The target was an NlpC/P60 domain-containing protein from Limnobacter. Its binding site combined exposed aromatic side chains, a serine-bearing loop and a positively charged stretch of helix.

Target sequence: MGNQFLENSGQGIVAESMRVYQLVDGRKYIWGGKTLDGFDCSGFVGYVFSNLFPEKKSHFLTDVQGFINSKLFETVDVARPGDIIVFPSVDGFVNHIGIVVDDERWIGSQSSTGVAYVKFSNRFWGKRRHYFRRLITYSAQSISSYTSNVSFSHV

Starting design, a helical minibinder of 87 residues: SLIETLIEMLEDAGEEQRQQVLDNVKAALRRLEAEGGSGEGEAYRQALIRAQRTFIRLFEEADAQKQQRVINRFIRFLRRLLARINQ

All structures and binding outcomes described here were computed, and none was measured.

In the starting model, the binder's first two helices and the loop between them faced the site. They covered target Phe93, Phe124 and Trp125, formed hydrogen bonds to target Ser111 and Ser112, and reached the basic target residues Arg123 and Lys127. Each candidate was made by substitution in the best design so far and compared with it.

With D12W/Q17L, predicted binding to the target got far worse. Binder Asp12, in the first helix, had formed salt bridges with target Arg123 and Lys127, while Gln17 in the binder's loop lay against target Phe124. The candidate could not be placed reliably on the target. Losing the charge pairing was a plausible cause, though the two substitutions were not separated here.

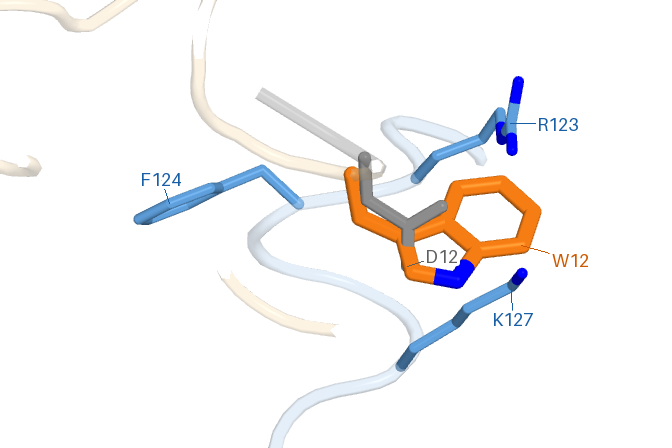
D12W is overlaid on the earlier pose, with the old side chain in gray, the new one in orange, and target Arg123, Phe124 and Lys127 in blue. In every panel, a dashed line is a polar contact in that particular model; the text goes by what most predictions agree on, which may be fewer bonds.

The candidate carrying M9F/Q17M had a much lower predicted affinity than the starting design. Binder Met9, in the first helix, had touched both target Phe93 and Phe124, and Gln17 also met Phe124. No dependable binding arrangement remained. A rigid ring may have fitted less well than flexible methionine, but the loop substitution could also have contributed.

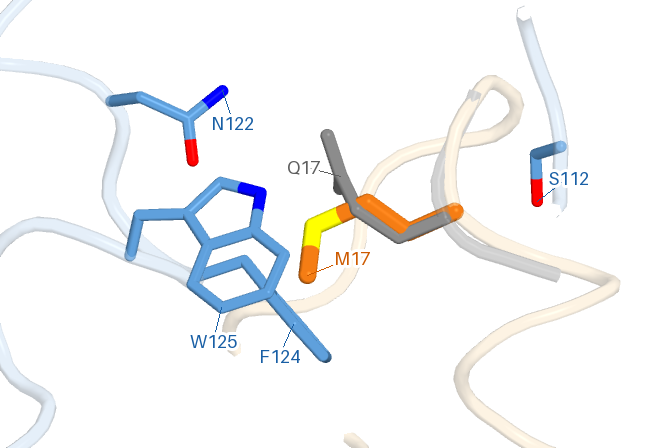
Q17M is overlaid on the earlier pose beside target Ser112, Asn122, Phe124 and Trp125.

M9W likely disfavored complex formation, and by a wide computed margin. With only the methionine between target Phe93 and Phe124 replaced, the model no longer settled on a clear complex. Aromatic neighbors can suit tryptophan, but its broad indole probably needed more room than this position offered.

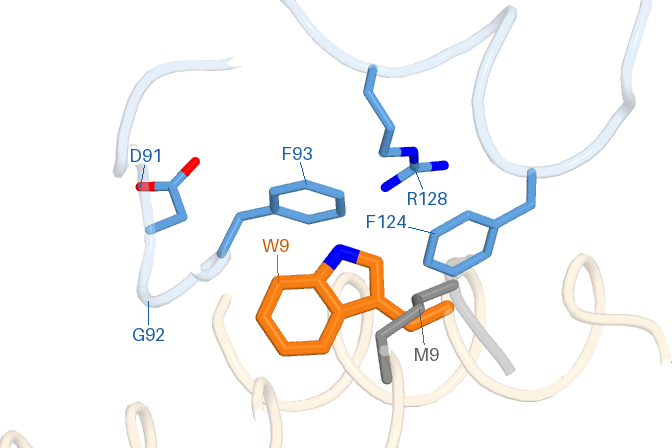
M9W is shown with target Asp91, Gly92, Phe93, Phe124 and Arg128.

N24S/R31K seemed to diminish predicted affinity sharply. In the binder's second helix, Asn24 had rested on target Phe93 and hydrogen-bonded to the backbone of target Val94, while Arg31 lay against target Asp91. The candidate's placement was uncertain. Serine may have been too short to reach that backbone, although its effect could not be told apart from the lysine's.

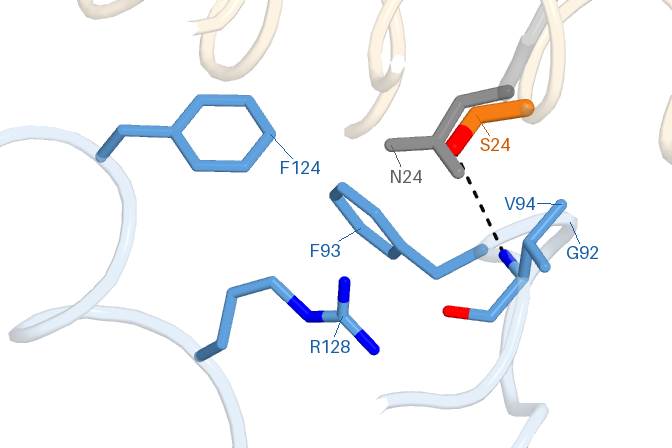
N24S is shown near target Gly92, Phe93, Val94 and Phe124.

Introduced into the binder, L10A/N72D gave a greatly improved predicted affinity, and this candidate became the best design so far. Neither position 10 in the first helix nor position 72 in the fourth touched the target consistently, before or after. Elsewhere, binder Gln20 exchanged a backbone hydrogen bond to target Ser111 for a side-chain one, and binder Arg18 lost its backbone hydrogen bond to target Ser112. These contacts did not explain the gain. An indirect effect on how the helices sat was possible, but neither substitution could be credited alone.

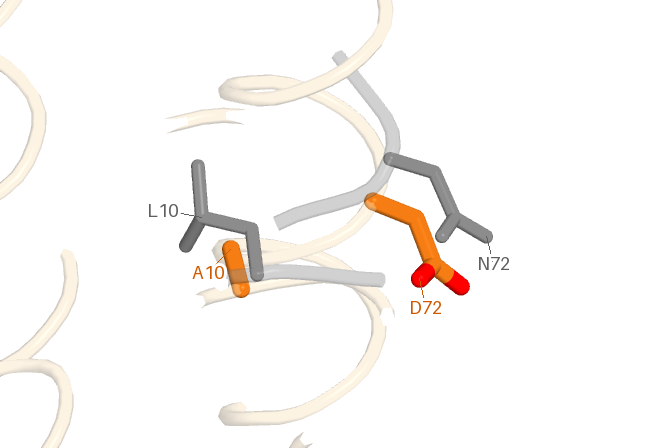
L10A and N72D are shown with no target residue close enough to be drawn.

When D12M was examined on this new background, modelled binding was greatly diminished. Binder Asp12 had lain against target Arg123, Phe124 and Lys127, pairing with both basic side chains. With methionine there, no trustworthy complex emerged. This single substitution suggested that a hydrophobic chain, even a flexible one, could not stand in for the carboxylate.

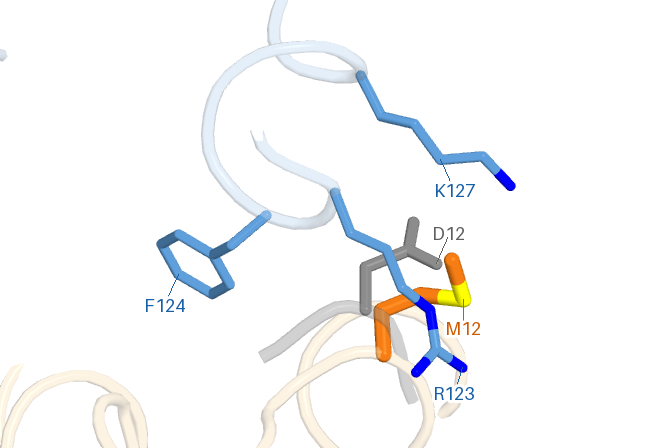
D12M is shown beside target Arg123, Phe124 and Lys127.

When it came to Q20D, predicted binding got better. Binder Gln20, early in the second helix, had hydrogen-bonded to target Ser111 and touched target Phe124 and Trp125. Aspartate kept those contacts and added side-chain and backbone hydrogen bonding to target Ser112. Its short side chain and carboxylate, a good acceptor for serine hydroxyls, probably fitted this loop more closely. L10A/Q20D/N72D was carried forward as the best design so far.

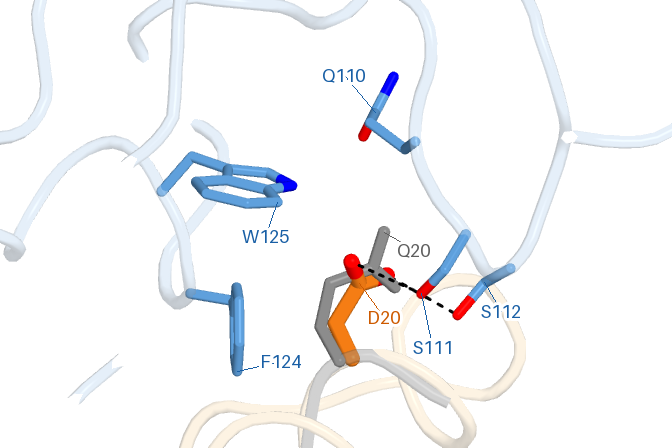
Q20D is shown among target Gln110, Ser111, Ser112, Phe124 and Trp125.

For the E16F/N24L candidate, computed affinity fell far below that of the best design so far. Glu16, in the binder's loop, had made a backbone hydrogen bond to target Ser112 and touched target Thr113. Leucine at binder position 24 was close to asparagine in size but lacked an amide for the backbone of target Val94. The binder had no well-defined position afterward, and either exchange of a polar side chain for a hydrophobic one could have been responsible.

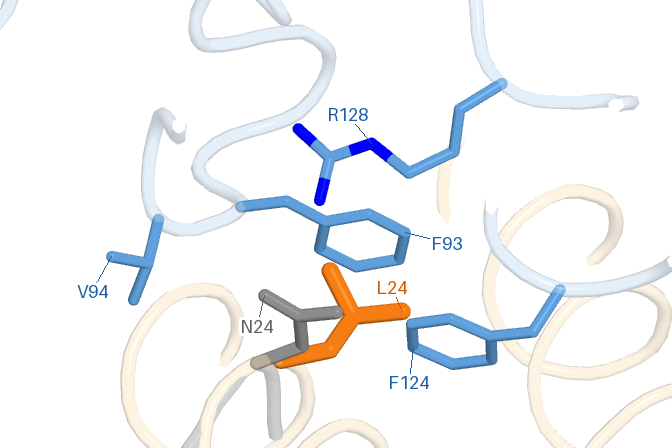
N24L is overlaid on the earlier pose near target Phe93, Val94, Phe124 and Arg128.

Q17H was predicted to disfavor complex formation strongly. Histidine preserved the glutamine's contact with target Phe124 and added a hydrogen bond to target Asn122. However, binder Glu16 lost contact with target Thr113, and binder Asp20 with target Trp125. The ring may have shifted the binder's loop, gaining a local bond at the expense of the surrounding fit.

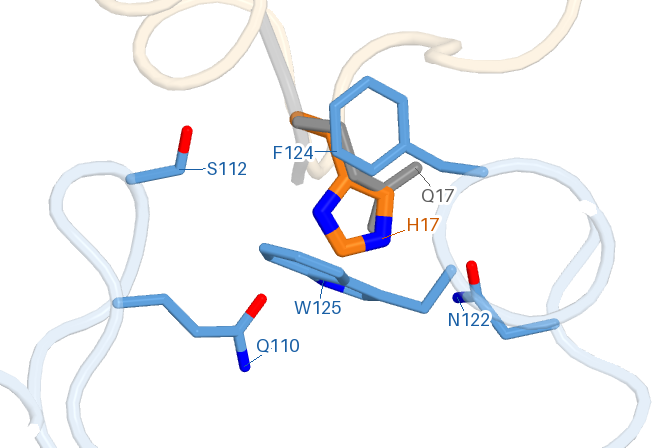
Q17H is shown with target Ser112, Asn122, Phe124 and Trp125.

L6Y/A28R appeared to reduce modelled affinity severely. Binder Leu6 and Ala28 had met target Phe93 from the first and second helices, whereas tyrosine and arginine only grazed target Gly92. Binder Thr5 also stopped resting against target Asp91, and binder Asp20 lost its hydrogen bond to target Ser111. The larger, more polar pair apparently could not reproduce the close nonpolar fit around Phe93.

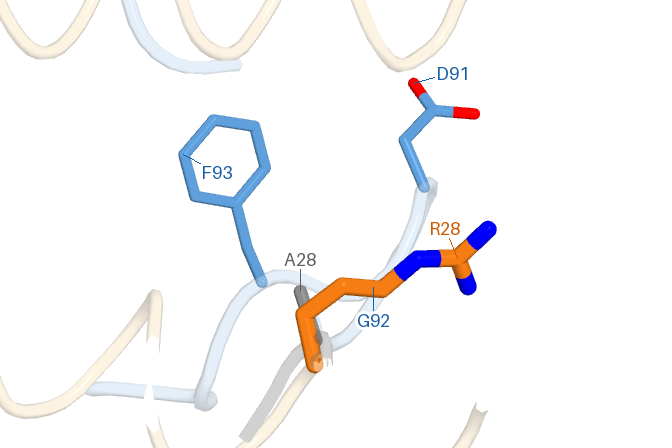
A28R is shown beside target Asp91, Gly92 and Phe93.

Placed in the binder alone, N24R left predicted affinity badly compromised. Asparagine had combined contact with target Phe93 and a hydrogen bond to the backbone of target Val94, and without it the model found no convincing arrangement. Arginine can also donate hydrogen bonds, so its length or charge was the likelier problem. The earlier serine and leucine candidates were also consistent with a need for a compact amide.

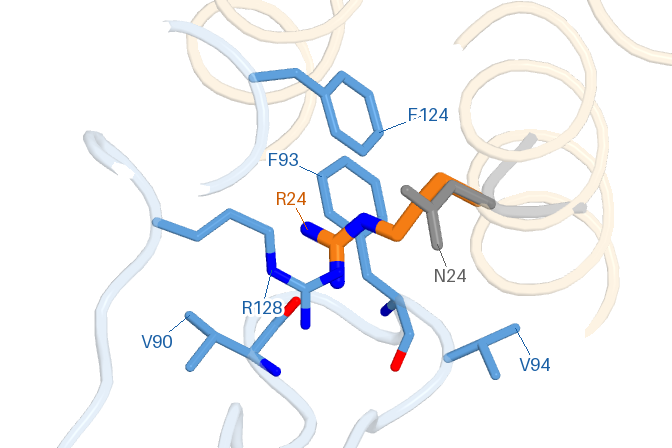
N24R is overlaid on the earlier pose among target Val90, Phe93, Val94, Phe124 and Arg128.

E8R/M9V was examined next, and computed binding was much weakened by it. Binder Glu8 had made no lasting target contact, while Met9 had spanned target Phe93 and Phe124. The resulting complex was too uncertain to interpret. Valine is shorter than methionine and less favorable in a helix, which may have mattered, but the neighboring charge reversal could not be excluded.

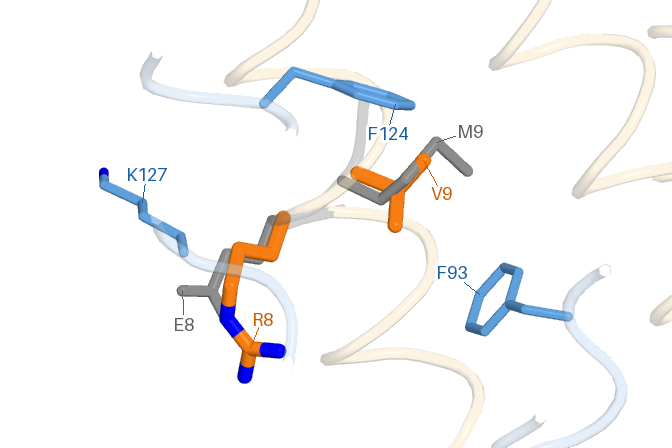
M9V and E8R are shown with target Phe93, Phe124 and Lys127.

In the case of E8Y/A28H, predicted binding became far worse. Binder position 8 still had no consistent target contact. Histidine at position 28 only brushed target Gly92 and Phe93, where alanine had sat against the Phe93 ring. Binder Asn24 gained packing against target Val94, but binder Asp20 lost its hydrogen bond to target Ser111. The resemblance to the A28R candidate suggested limited room at position 28, although neither substitution was tested alone.

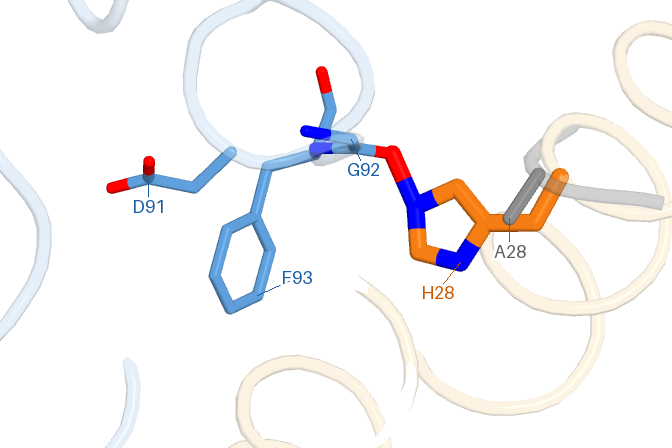
A28H is shown near target Asp91, Gly92 and Phe93.

The candidate with D12W alone showed a large decrease in predicted affinity from the best design so far. Tryptophan still lay against target Arg123 and Lys127, but the aspartate's salt bridges were gone, and binder Asp20 lost contact with target Trp125. Together with D12M, this implied that covering the basic patch was no replacement for matching its charge.

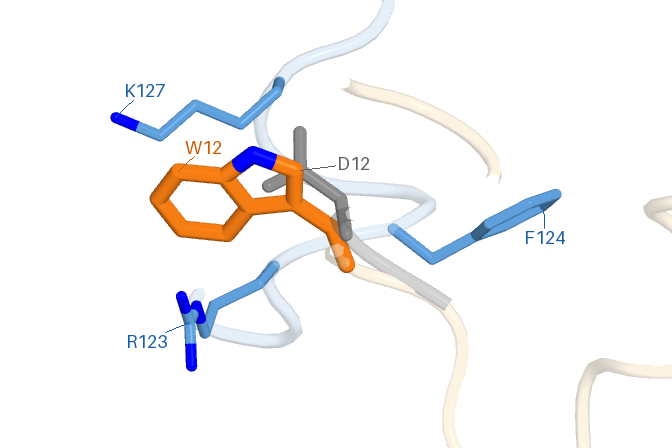
D12W is shown beside target Arg123, Phe124 and Lys127.

D12E/Q17E likely hindered complex formation, with a large predicted loss. Binder Glu12 retained the salt bridges to target Arg123 and Lys127. Binder Glu17 stayed against target Phe124 and gained a hydrogen bond to target Asn122, while binder Asp20 lost its bond to target Ser111. As with Q17H, a new bond to Asn122 came with a loss at Asp20. Either the extra length at position 12 or the new charge near Asp20 may have disturbed the fit.

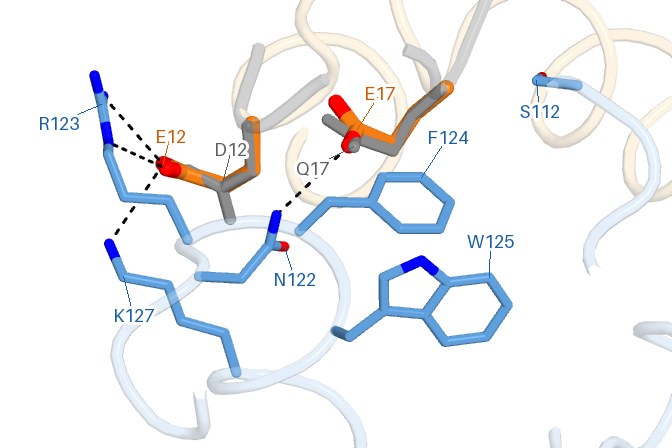
D12E and Q17E are shown with target Ser112, Asn122, Arg123, Phe124, Trp125 and Lys127.

D12W/D20W seemed to lower expected affinity drastically. It removed both the binder aspartate that paired with target Arg123 and Lys127 and the one that bonded to target Ser111 and Ser112, and no reliable binding geometry was found. Because D12W was already very damaging alone, the separate cost of D20W remained unknown.

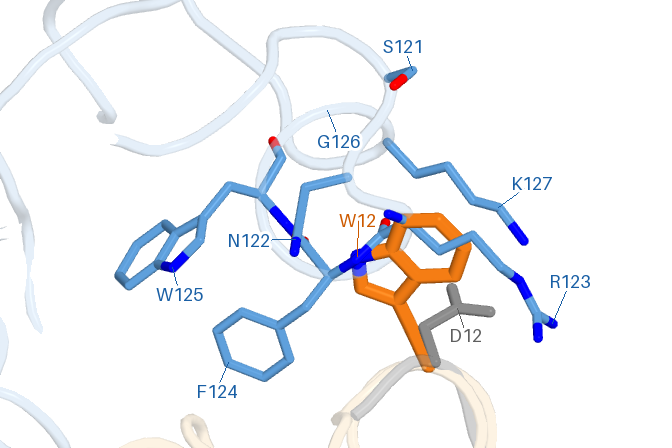
D12W is overlaid on the earlier pose beside target Asn122, Arg123, Phe124, Trp125 and Lys127.

The best design overall was L10A/Q20D/N72D, which had a confidently modelled interface and was predicted to bind far better than the start.

Final sequence: SLIETLIEMAEDAGEEQRQDVLDNVKAALRRLEAEGGSGEGEAYRQALIRAQRTFIRLFEEADAQKQQRVIDRFIRFLRRLLARINQ

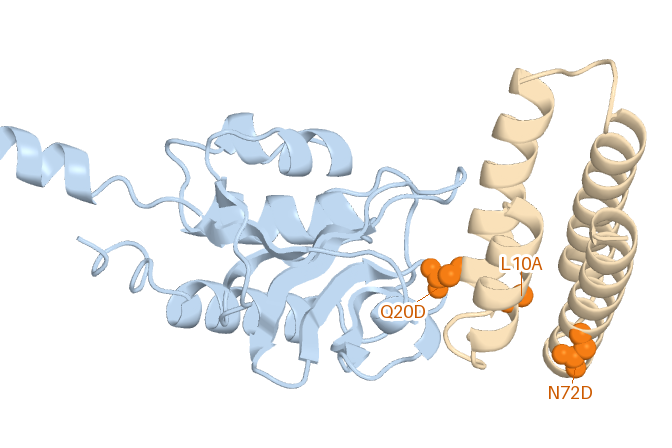
The whole final complex is shown with the target in pale blue, the binder in pale orange and the side chains that differ from the start as orange spheres.

The predictions favored a binder that met the target's aromatic residues with aliphatic or modestly sized polar side chains. Binder Leu6 and a small Ala28 lay against target Phe93, flexible Met9 spanned Phe93 and Phe124, and binder Ala13 and Gln17 covered Phe124. Around this center, the preferred polar residues were short: Asp12 for target Arg123 and Lys127, Asp20 for target Ser111 and Ser112, and Asn24 for the backbone of target Val94. Binder Glu16, Gln19 and Asp23 also held the serine loop, and binder Thr5 bonded to target Asp91, though none of these was varied alone. Away from the interface, Ala10 and Asp72 were favored as a pair, for reasons the contacts did not reveal.

The predictions argued against removing the negative charge at binder position 12, or placing tryptophan at 9, histidine at 17 or arginine at 24. Bulky residues at 28 also looked unfavorable, on the weaker evidence of paired substitutions. New hydrogen bonds to target Asn122 came with poorer predicted binding, whereas the favored interface substitution, Q20D, added hydrogen bonds while keeping the surrounding contacts intact.